# Nanobody swaps against an Mth938-like domain-containing protein

The target was an Mth938-like domain-containing protein from Archaeoglobales.

Target sequence: MRVESYSFGRIKINGKVYTNDVVVSQDRVINSSWWRKEGHNVHLEDIHEILNAKPEVVVFGTGSSGLMKVSKAVIDELKQRGIEVIQQPTSQAVQTFNRLVEEGKKVVLAAHLTC

Starting nanobody, numbered sequentially along the chain: QVQLVESGGGLVQAGGSLRLSCAASGLTVSNNRMAWFRRAPGKEREFVAAIASITGDTYYADSVKGRFTISRDHAKNTVSLQMNSLRPEDTAVYYCAAQRRFYAGPYYDPESYDYWGQGTRVTVSA

A model of the two together, with the target as the first chain:
Amino acid sequence: MRVESYSFGRIKINGKVYTNDVVVSQDRVINSSWWRKEGHNVHLEDIHEILNAKPEVVVFGTGSSGLMKVSKAVIDELKQRGIEVIQQPTSQAVQTFNRLVEEGKKVVLAAHLTC
Amino acid sequence: QVQLVESGGGLVQAGGSLRLSCAASGLTVSNNRMAWFRRAPGKEREFVAAIASITGDTYYADSVKGRFTISRDHAKNTVSLQMNSLRPEDTAVYYCAAQRRFYAGPYYDPESYDYWGQGTRVTVSA
């Protein structure tokens, strides 16, 4: 998988454009419409698909302005499973995801596309 | 074939310092989660410190926080444990461990680690 471009509200992955928040692994788009009850807060109920992917590392794209917050409970749960956590504004998160995929890592990008 | 070889153990007075080193072969310390565990006589292995593979985040047992520092050296392919303000209760055999297998579990659990060194003995005298 490769993120080819990102801009506010738009991400292109392997030739396909997505306009909702996404969860994508090194080998597939897991969720093309990643919805959270609190749009700028990631809670334990929001990460089941991330946990099921069993990645080495999760990269949270926190939006173009970095407004998405990842709760401490989520961070602690991932670390208890031996999953490393990176949080970055989405423009940077997509670059980190592409680099980790090129390095052969099992990585999940959970990207907020707007603010 | 993975090998982990610890060195730097010895006898030191309380309040002193030691630096342990773990030389790795068959794996790269920067691509794997690395940890130090210790075993005092008659006790089970106890978590000391770990360093995460990708982020480089460090974790410490409460009993050693502020006194011990884990680090890694990419060029030498080594992991080190700087131990300051040593106490008699730090007396143990110290083991280097590596996690190569994904999804192995939390950093503080010995069963999360696939490879182990033979250990280096640290004795802290009163």

All structures and outcomes here were computed, not measured, and real binding may differ.

## Step 1: Ser53Asn, Ile54Tyr and Tyr103Glu

In the binder's CDR2, Ser53 and Ile54 made backbone hydrogen bonds to target Glu84, and Ile54 lay against target Val57, Glu84 and Lys105. Tyr103 in CDR3 touched target Lys54. Engineered into the starting sequence, these swaps loosened predicted binding and were dropped.

The backbone bonds survived, but Tyr54 traded Val57 and Lys105 for target Leu100, and Glu103 found no steady partner. Packing on target Gln80, Ile86 and Lys106 also disappeared, which probably contributed.

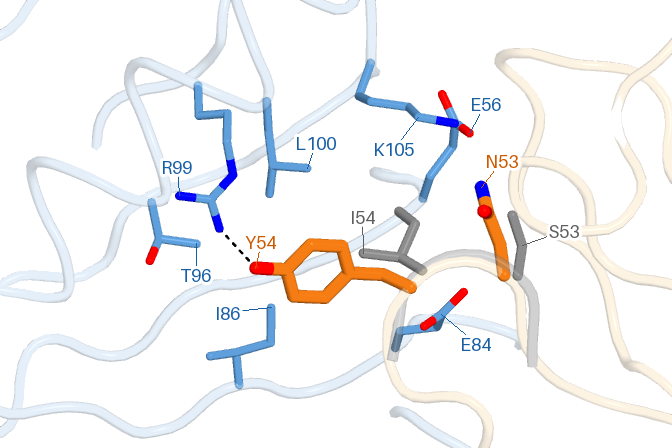
Ile54Tyr and Ser53Asn near target Glu84, Leu100 and Lys105, with old side chains gray, new ones orange and target residues blue. Throughout, dashed lines are the polar contacts of just the one model drawn; the text follows the consensus of the predictions, so the two can differ.

## Step 2: Phe102Trp

Binder Phe102, in CDR3, rested against target Glu56 and Lys106. The sequence containing Phe102Trp was predicted to bind more tightly and became the parent sequence.

Trp102 touched the same two residues, so its larger ring may have covered their aliphatic stems better than phenylalanine did.

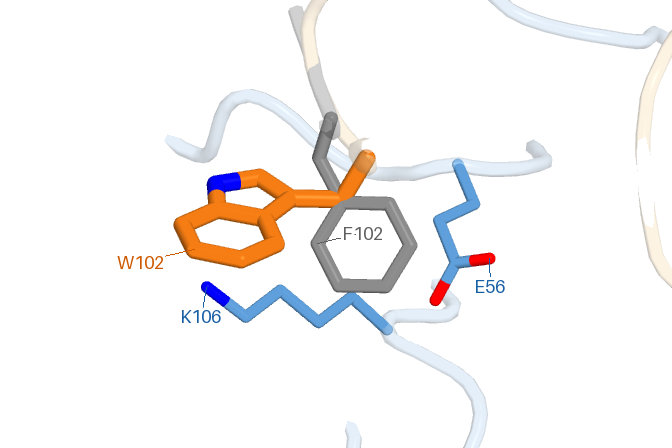
Phe102Trp beside target Glu56 and Lys106.

## Step 3: Thr55Leu

Binder Thr55, in CDR2, hydrogen-bonded to target Glu84 through both backbone and side chain, and packed against that strand at Glu84 and Ile86. Introducing Thr55Leu brought a steep decline in predicted binding, so threonine stayed.

Leucine kept the packing and backbone bond, and binder Asp57 gained a salt bridge to target Lys79. The lost hydroxyl bond was the likeliest cause, though extra bulk may also have mattered.

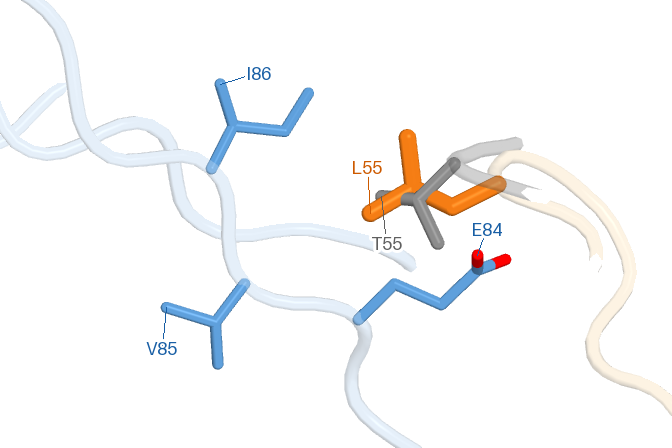
Thr55Leu beside target Glu84, Val85 and Ile86.

## Step 4: Val29Ile, Ile54Val and Asp57Thr

Binder Val29 (CDR1) and Asp57 (CDR2) had no steady contacts, while Ile54 touched target Val57, Glu84 and Lys105. With these swaps, modelled binding came out weaker than for the parent sequence, which was retained.

Val54 kept those partners and added target Leu100, binder Asn31 gained a hydrogen bond to Lys105, and Ile29 and Thr57 stayed unengaged. The contacts did not explain the decline.

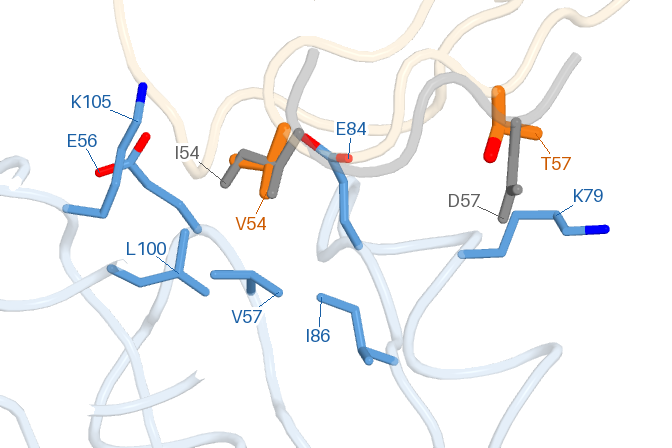
Ile54Val and Asp57Thr with target Val57, Lys79, Glu84 and Leu100.

## Step 5: Ser53Asp, Thr55Leu and Tyr108Asp

Binder Ser53 and Thr55 held target Glu84, and Tyr108 in CDR3 hydrogen-bonded to target Gln80. The prediction for this trio was a severe impairment, and it was discarded.

The variant could not be placed reliably on the target. Thr55Leu had been costly alone, and an aspartate near Glu84 may have added charge repulsion.

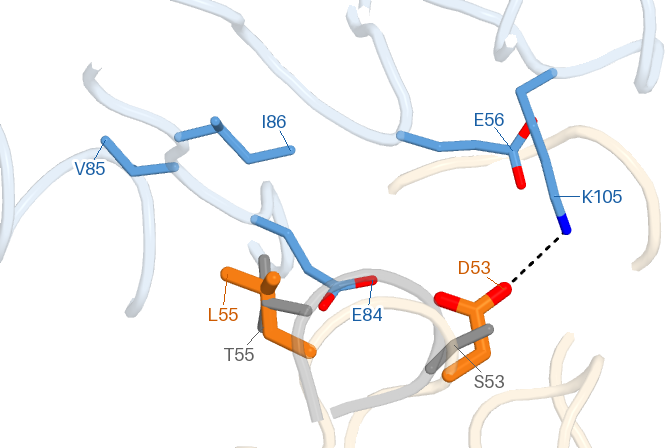
Thr55Leu and Ser53Asp near target Glu56, Glu84 and Ile86.

## Step 6: Tyr103Gln

Binder Tyr103 leaned on Lys54 in a target loop. Set against the parent sequence, the Tyr103Gln variant was expected to bind about the same, and it was not adopted.

Gln103 made no lasting contact, suggesting that the ring's packing had contributed little.

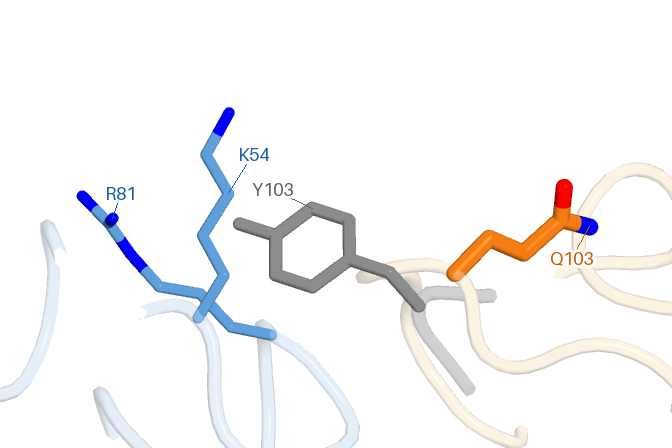
Tyr103Gln near target Lys54 and Arg81.

## Step 7: Ala52Gly, Ser53Gly and Thr55Ser

All three CDR2 residues engaged target Glu84: Ala52 by packing, Ser53 through its backbone, and Thr55 by hydrogen bonds and packing. Built into the parent sequence, the swaps greatly loosened predicted binding and were rejected.

No dependable binding geometry emerged. Trimming three side chains plausibly removed packing and left the loop too flexible.

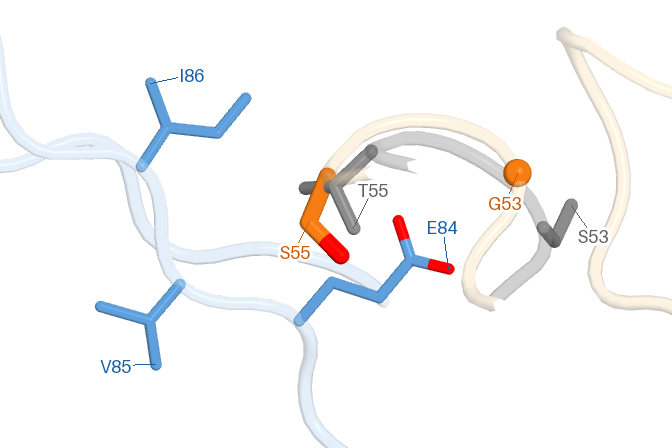
Thr55Ser and Ser53Gly beside target Glu84, Val85 and Ile86.

## Step 8: Ile54Val, Gly56Ala and Trp102Gly

Binder Ile54 touched target Val57, Glu84 and Lys105, Gly56 grazed Glu84, and Trp102 covered target Glu56 and Lys106. The sequence containing these swaps bound more tightly in the prediction and became the parent sequence.

Gly102 made a backbone hydrogen bond to Glu56, Val54 sat against target Glu84 and Leu100, and Ala56 remained peripheral. Binder Asn31 and Ser53 gained hydrogen bonds to Lys105, and Asp57 formed a salt bridge with target Lys79, although packing on target Lys54 and Gln80 was lost. Removing the large ring may have let these polar groups meet, but no swap could be credited individually.

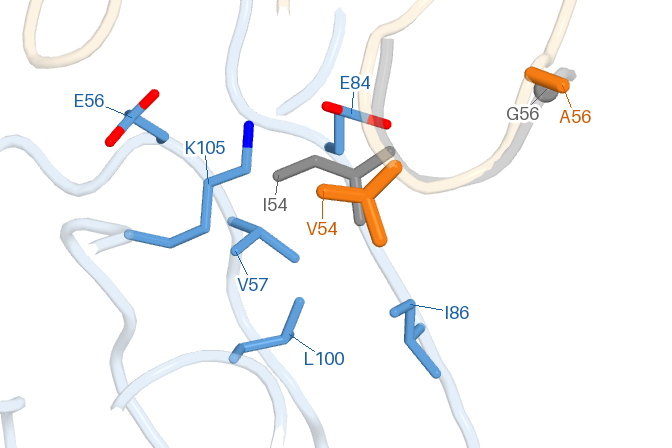
Ile54Val and Gly56Ala with target Val57, Glu84, Leu100 and Lys105.

## Step 9: Val54Trp, Gly102Arg and Pro106Asn

Binder Val54 packed against target Glu84 and Leu100, Gly102 bonded to target Glu56, and Pro106 brushed target Gln80 through Gly82. Introducing the three swaps gave a sharp drop in computed binding, and none was kept.

The complex was too uncertain to read contacts from. Tryptophan and arginine may have crowded sites that had held small residues.

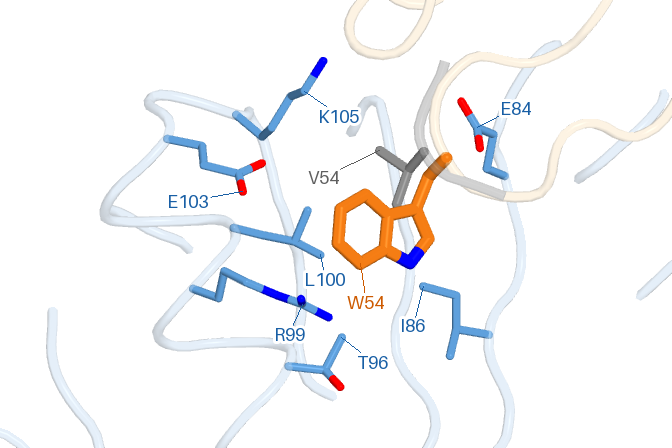
Val54Trp among target Glu84, Ile86, Leu100 and Lys105.

## Step 10: Ser53Ala, Asp57Ser and Gly102Phe

Binder Ser53 bonded to target Glu84 and Lys105, Asp57 paired with target Lys79, and Gly102 bonded to target Glu56. With these swaps, predicted binding came out far weaker than for the parent sequence, which stood.

The binder shifted, and Phe102 packed against target Glu56 and Lys106 as it had at the start. Other early packing returned, but the salt bridge vanished, as did hydrogen bonds to target Glu56, Glu103 and Lys105. The packing apparently could not replace those polar contacts.

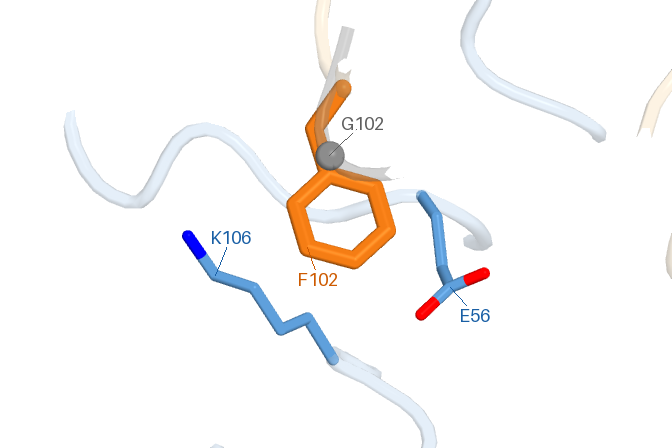
Gly102Phe beside target Glu56 and Lys106, with the old binder laid onto the new pose.

## Step 11: Asn31Ser

Binder Asn31, in CDR1, made a backbone hydrogen bond to target Lys105. Asn31Ser was a probable wash for predicted binding, and the parent sequence was unchanged.

Ser31 made the same bond, which presumably depended little on the side chain.

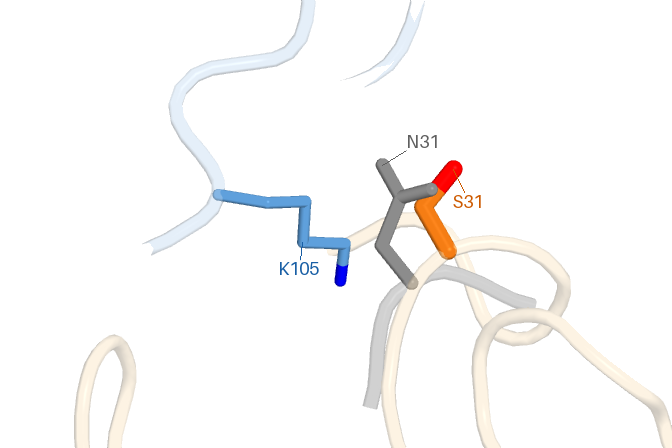
Asn31Ser beside target Lys105.

## Step 12: Ser53Gln

Binder Ser53 reached target Glu84 with its backbone and Lys105 with its hydroxyl. The Ser53Gln variant and the parent sequence were predicted to bind about equally, so serine stayed.

Gln53 kept both bonds and added one to target Glu56, while binder Val54 regained target Val57. The cost of ordering a longer side chain may have offset these gains.

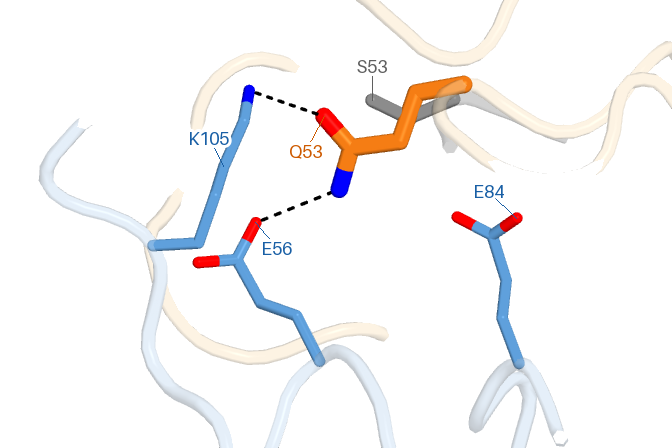
Ser53Gln with target Glu56, Glu84 and Lys105.

## Step 13: Val54Lys, Thr55Arg and Gly105Tyr

Binder Val54 and Thr55 gripped target Glu84, with Val54 also on Leu100, while Gly105 in CDR3 skimmed target Arg81 and Gly82. Placed in the parent sequence, the swaps loosened modelled binding drastically and were abandoned.

No convincing docked arrangement resulted. Despite the nearby glutamate, long cationic side chains probably fitted poorly along the strand, and Tyr105 may have lacked room.

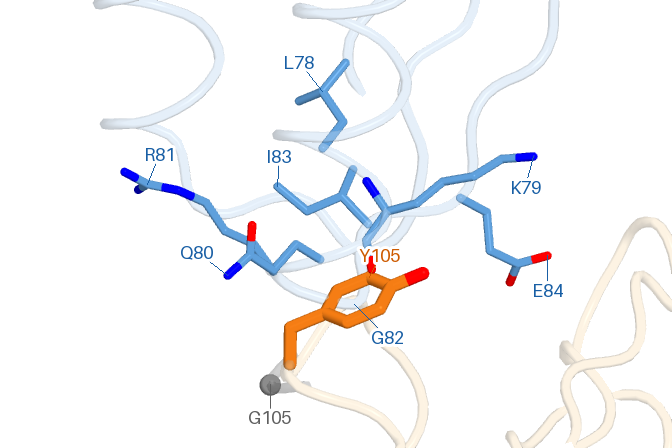
Gly105Tyr near target Gln80, Arg81 and Gly82, with the variant laid onto the earlier design's pose.

## Step 14: Asn31Ser, Ser53Ala and Gln99Gly

Binder Asn31 and Ser53 both bonded to target Lys105, Ser53 also held Glu84, and Gln99 in CDR3 had no steady contact. The sequence containing these swaps was predicted to bind more tightly and became the parent sequence.

Ser31 and Ala53 kept their backbone bonds, but the hydroxyl bond to Lys105 went, as did binder Arg101's bond to target Glu103. Binder Arg33 gained a hydrogen bond to the backbone of target Gly82, and Tyr103 returned to target Lys54. Gly99 had no steady partner but may have let CDR3 resettle; its share was not isolated.

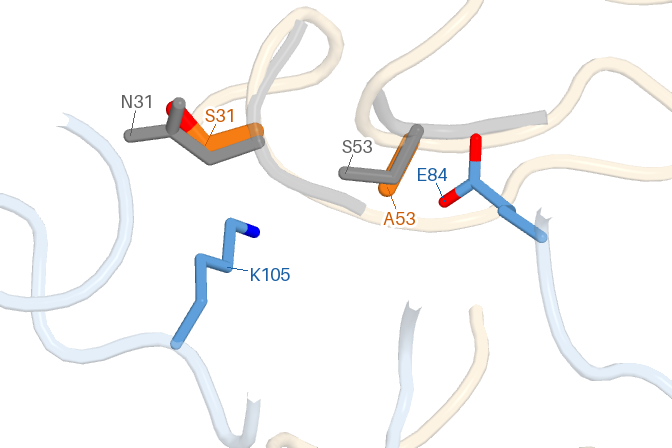
Ser53Ala and Asn31Ser with target Glu84 and Lys105.

## Step 15: Ala52Gly, Thr55Tyr and Tyr108Asp

Binder Ala52 and Thr55 engaged target Glu84, Thr55 also touched Ile86, and Tyr108 only just reached target Gln80. Introducing these swaps produced a large decline in expected binding, and they were dropped.

The binder's position became uncertain. Losing Thr55 was a likely contributor, since every variant that replaced it fared much worse.

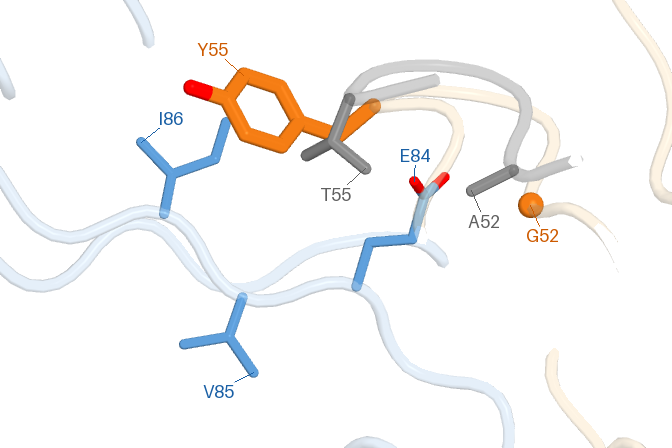
Thr55Tyr and Ala52Gly beside target Glu84, Val85 and Ile86.

## The resulting design

The best design came from step 14 and was predicted to bind far better than the start, with a confidently modelled interface. It carried Asn31Ser, Ser53Ala, Ile54Val, Gly56Ala, Gln99Gly and Phe102Gly.

Final sequence: QVQLVESGGGLVQAGGSLRLSCAASGLTVSSNRMAWFRRAPGKEREFVAAIAAVTADTYYADSVKGRFTISRDHAKNTVSLQMNSLRPEDTAVYYCAAGRRGYAGPYYDPESYDYWGQGTRVTVSA

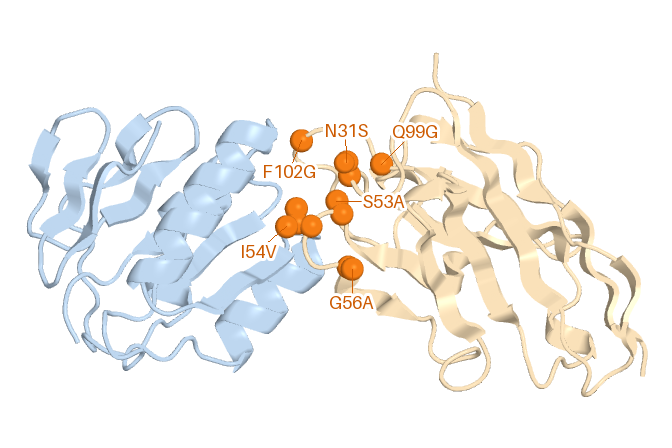
The whole final complex, with the target pale blue, the binder pale orange and side chains that differ from the start as orange spheres.

## What the predictions favored

The predictions favored binder residues 52 to 55 lying along the target strand at Glu84, with backbone hydrogen bonds from 53, 54 and 55. Threonine at 55 had the clearest support, offering a hydroxyl to Glu84 and packing against target Ile86. Alanine at 52 and a compact hydrophobic residue at 54 completed this core, while 53 accepted serine, glutamine or alanine.

Around the core, the favored design paired binder Asp57 with target Lys79, Arg33 with target Gly82, and the backbones of 31 and 102 with target Lys105 and Glu56. Binder Tyr103 and Tyr107 added packing near target Gly82 and Ile83. At 102, tryptophan beat phenylalanine, but glycine did better still when accompanied by Val54 and Ala56.

The predictions argued against replacing Thr55 and, on evidence from combined swaps only, against bulky or charged residues at 54, extra glycines in CDR2, aspartate at 108 and the loss of Asp57.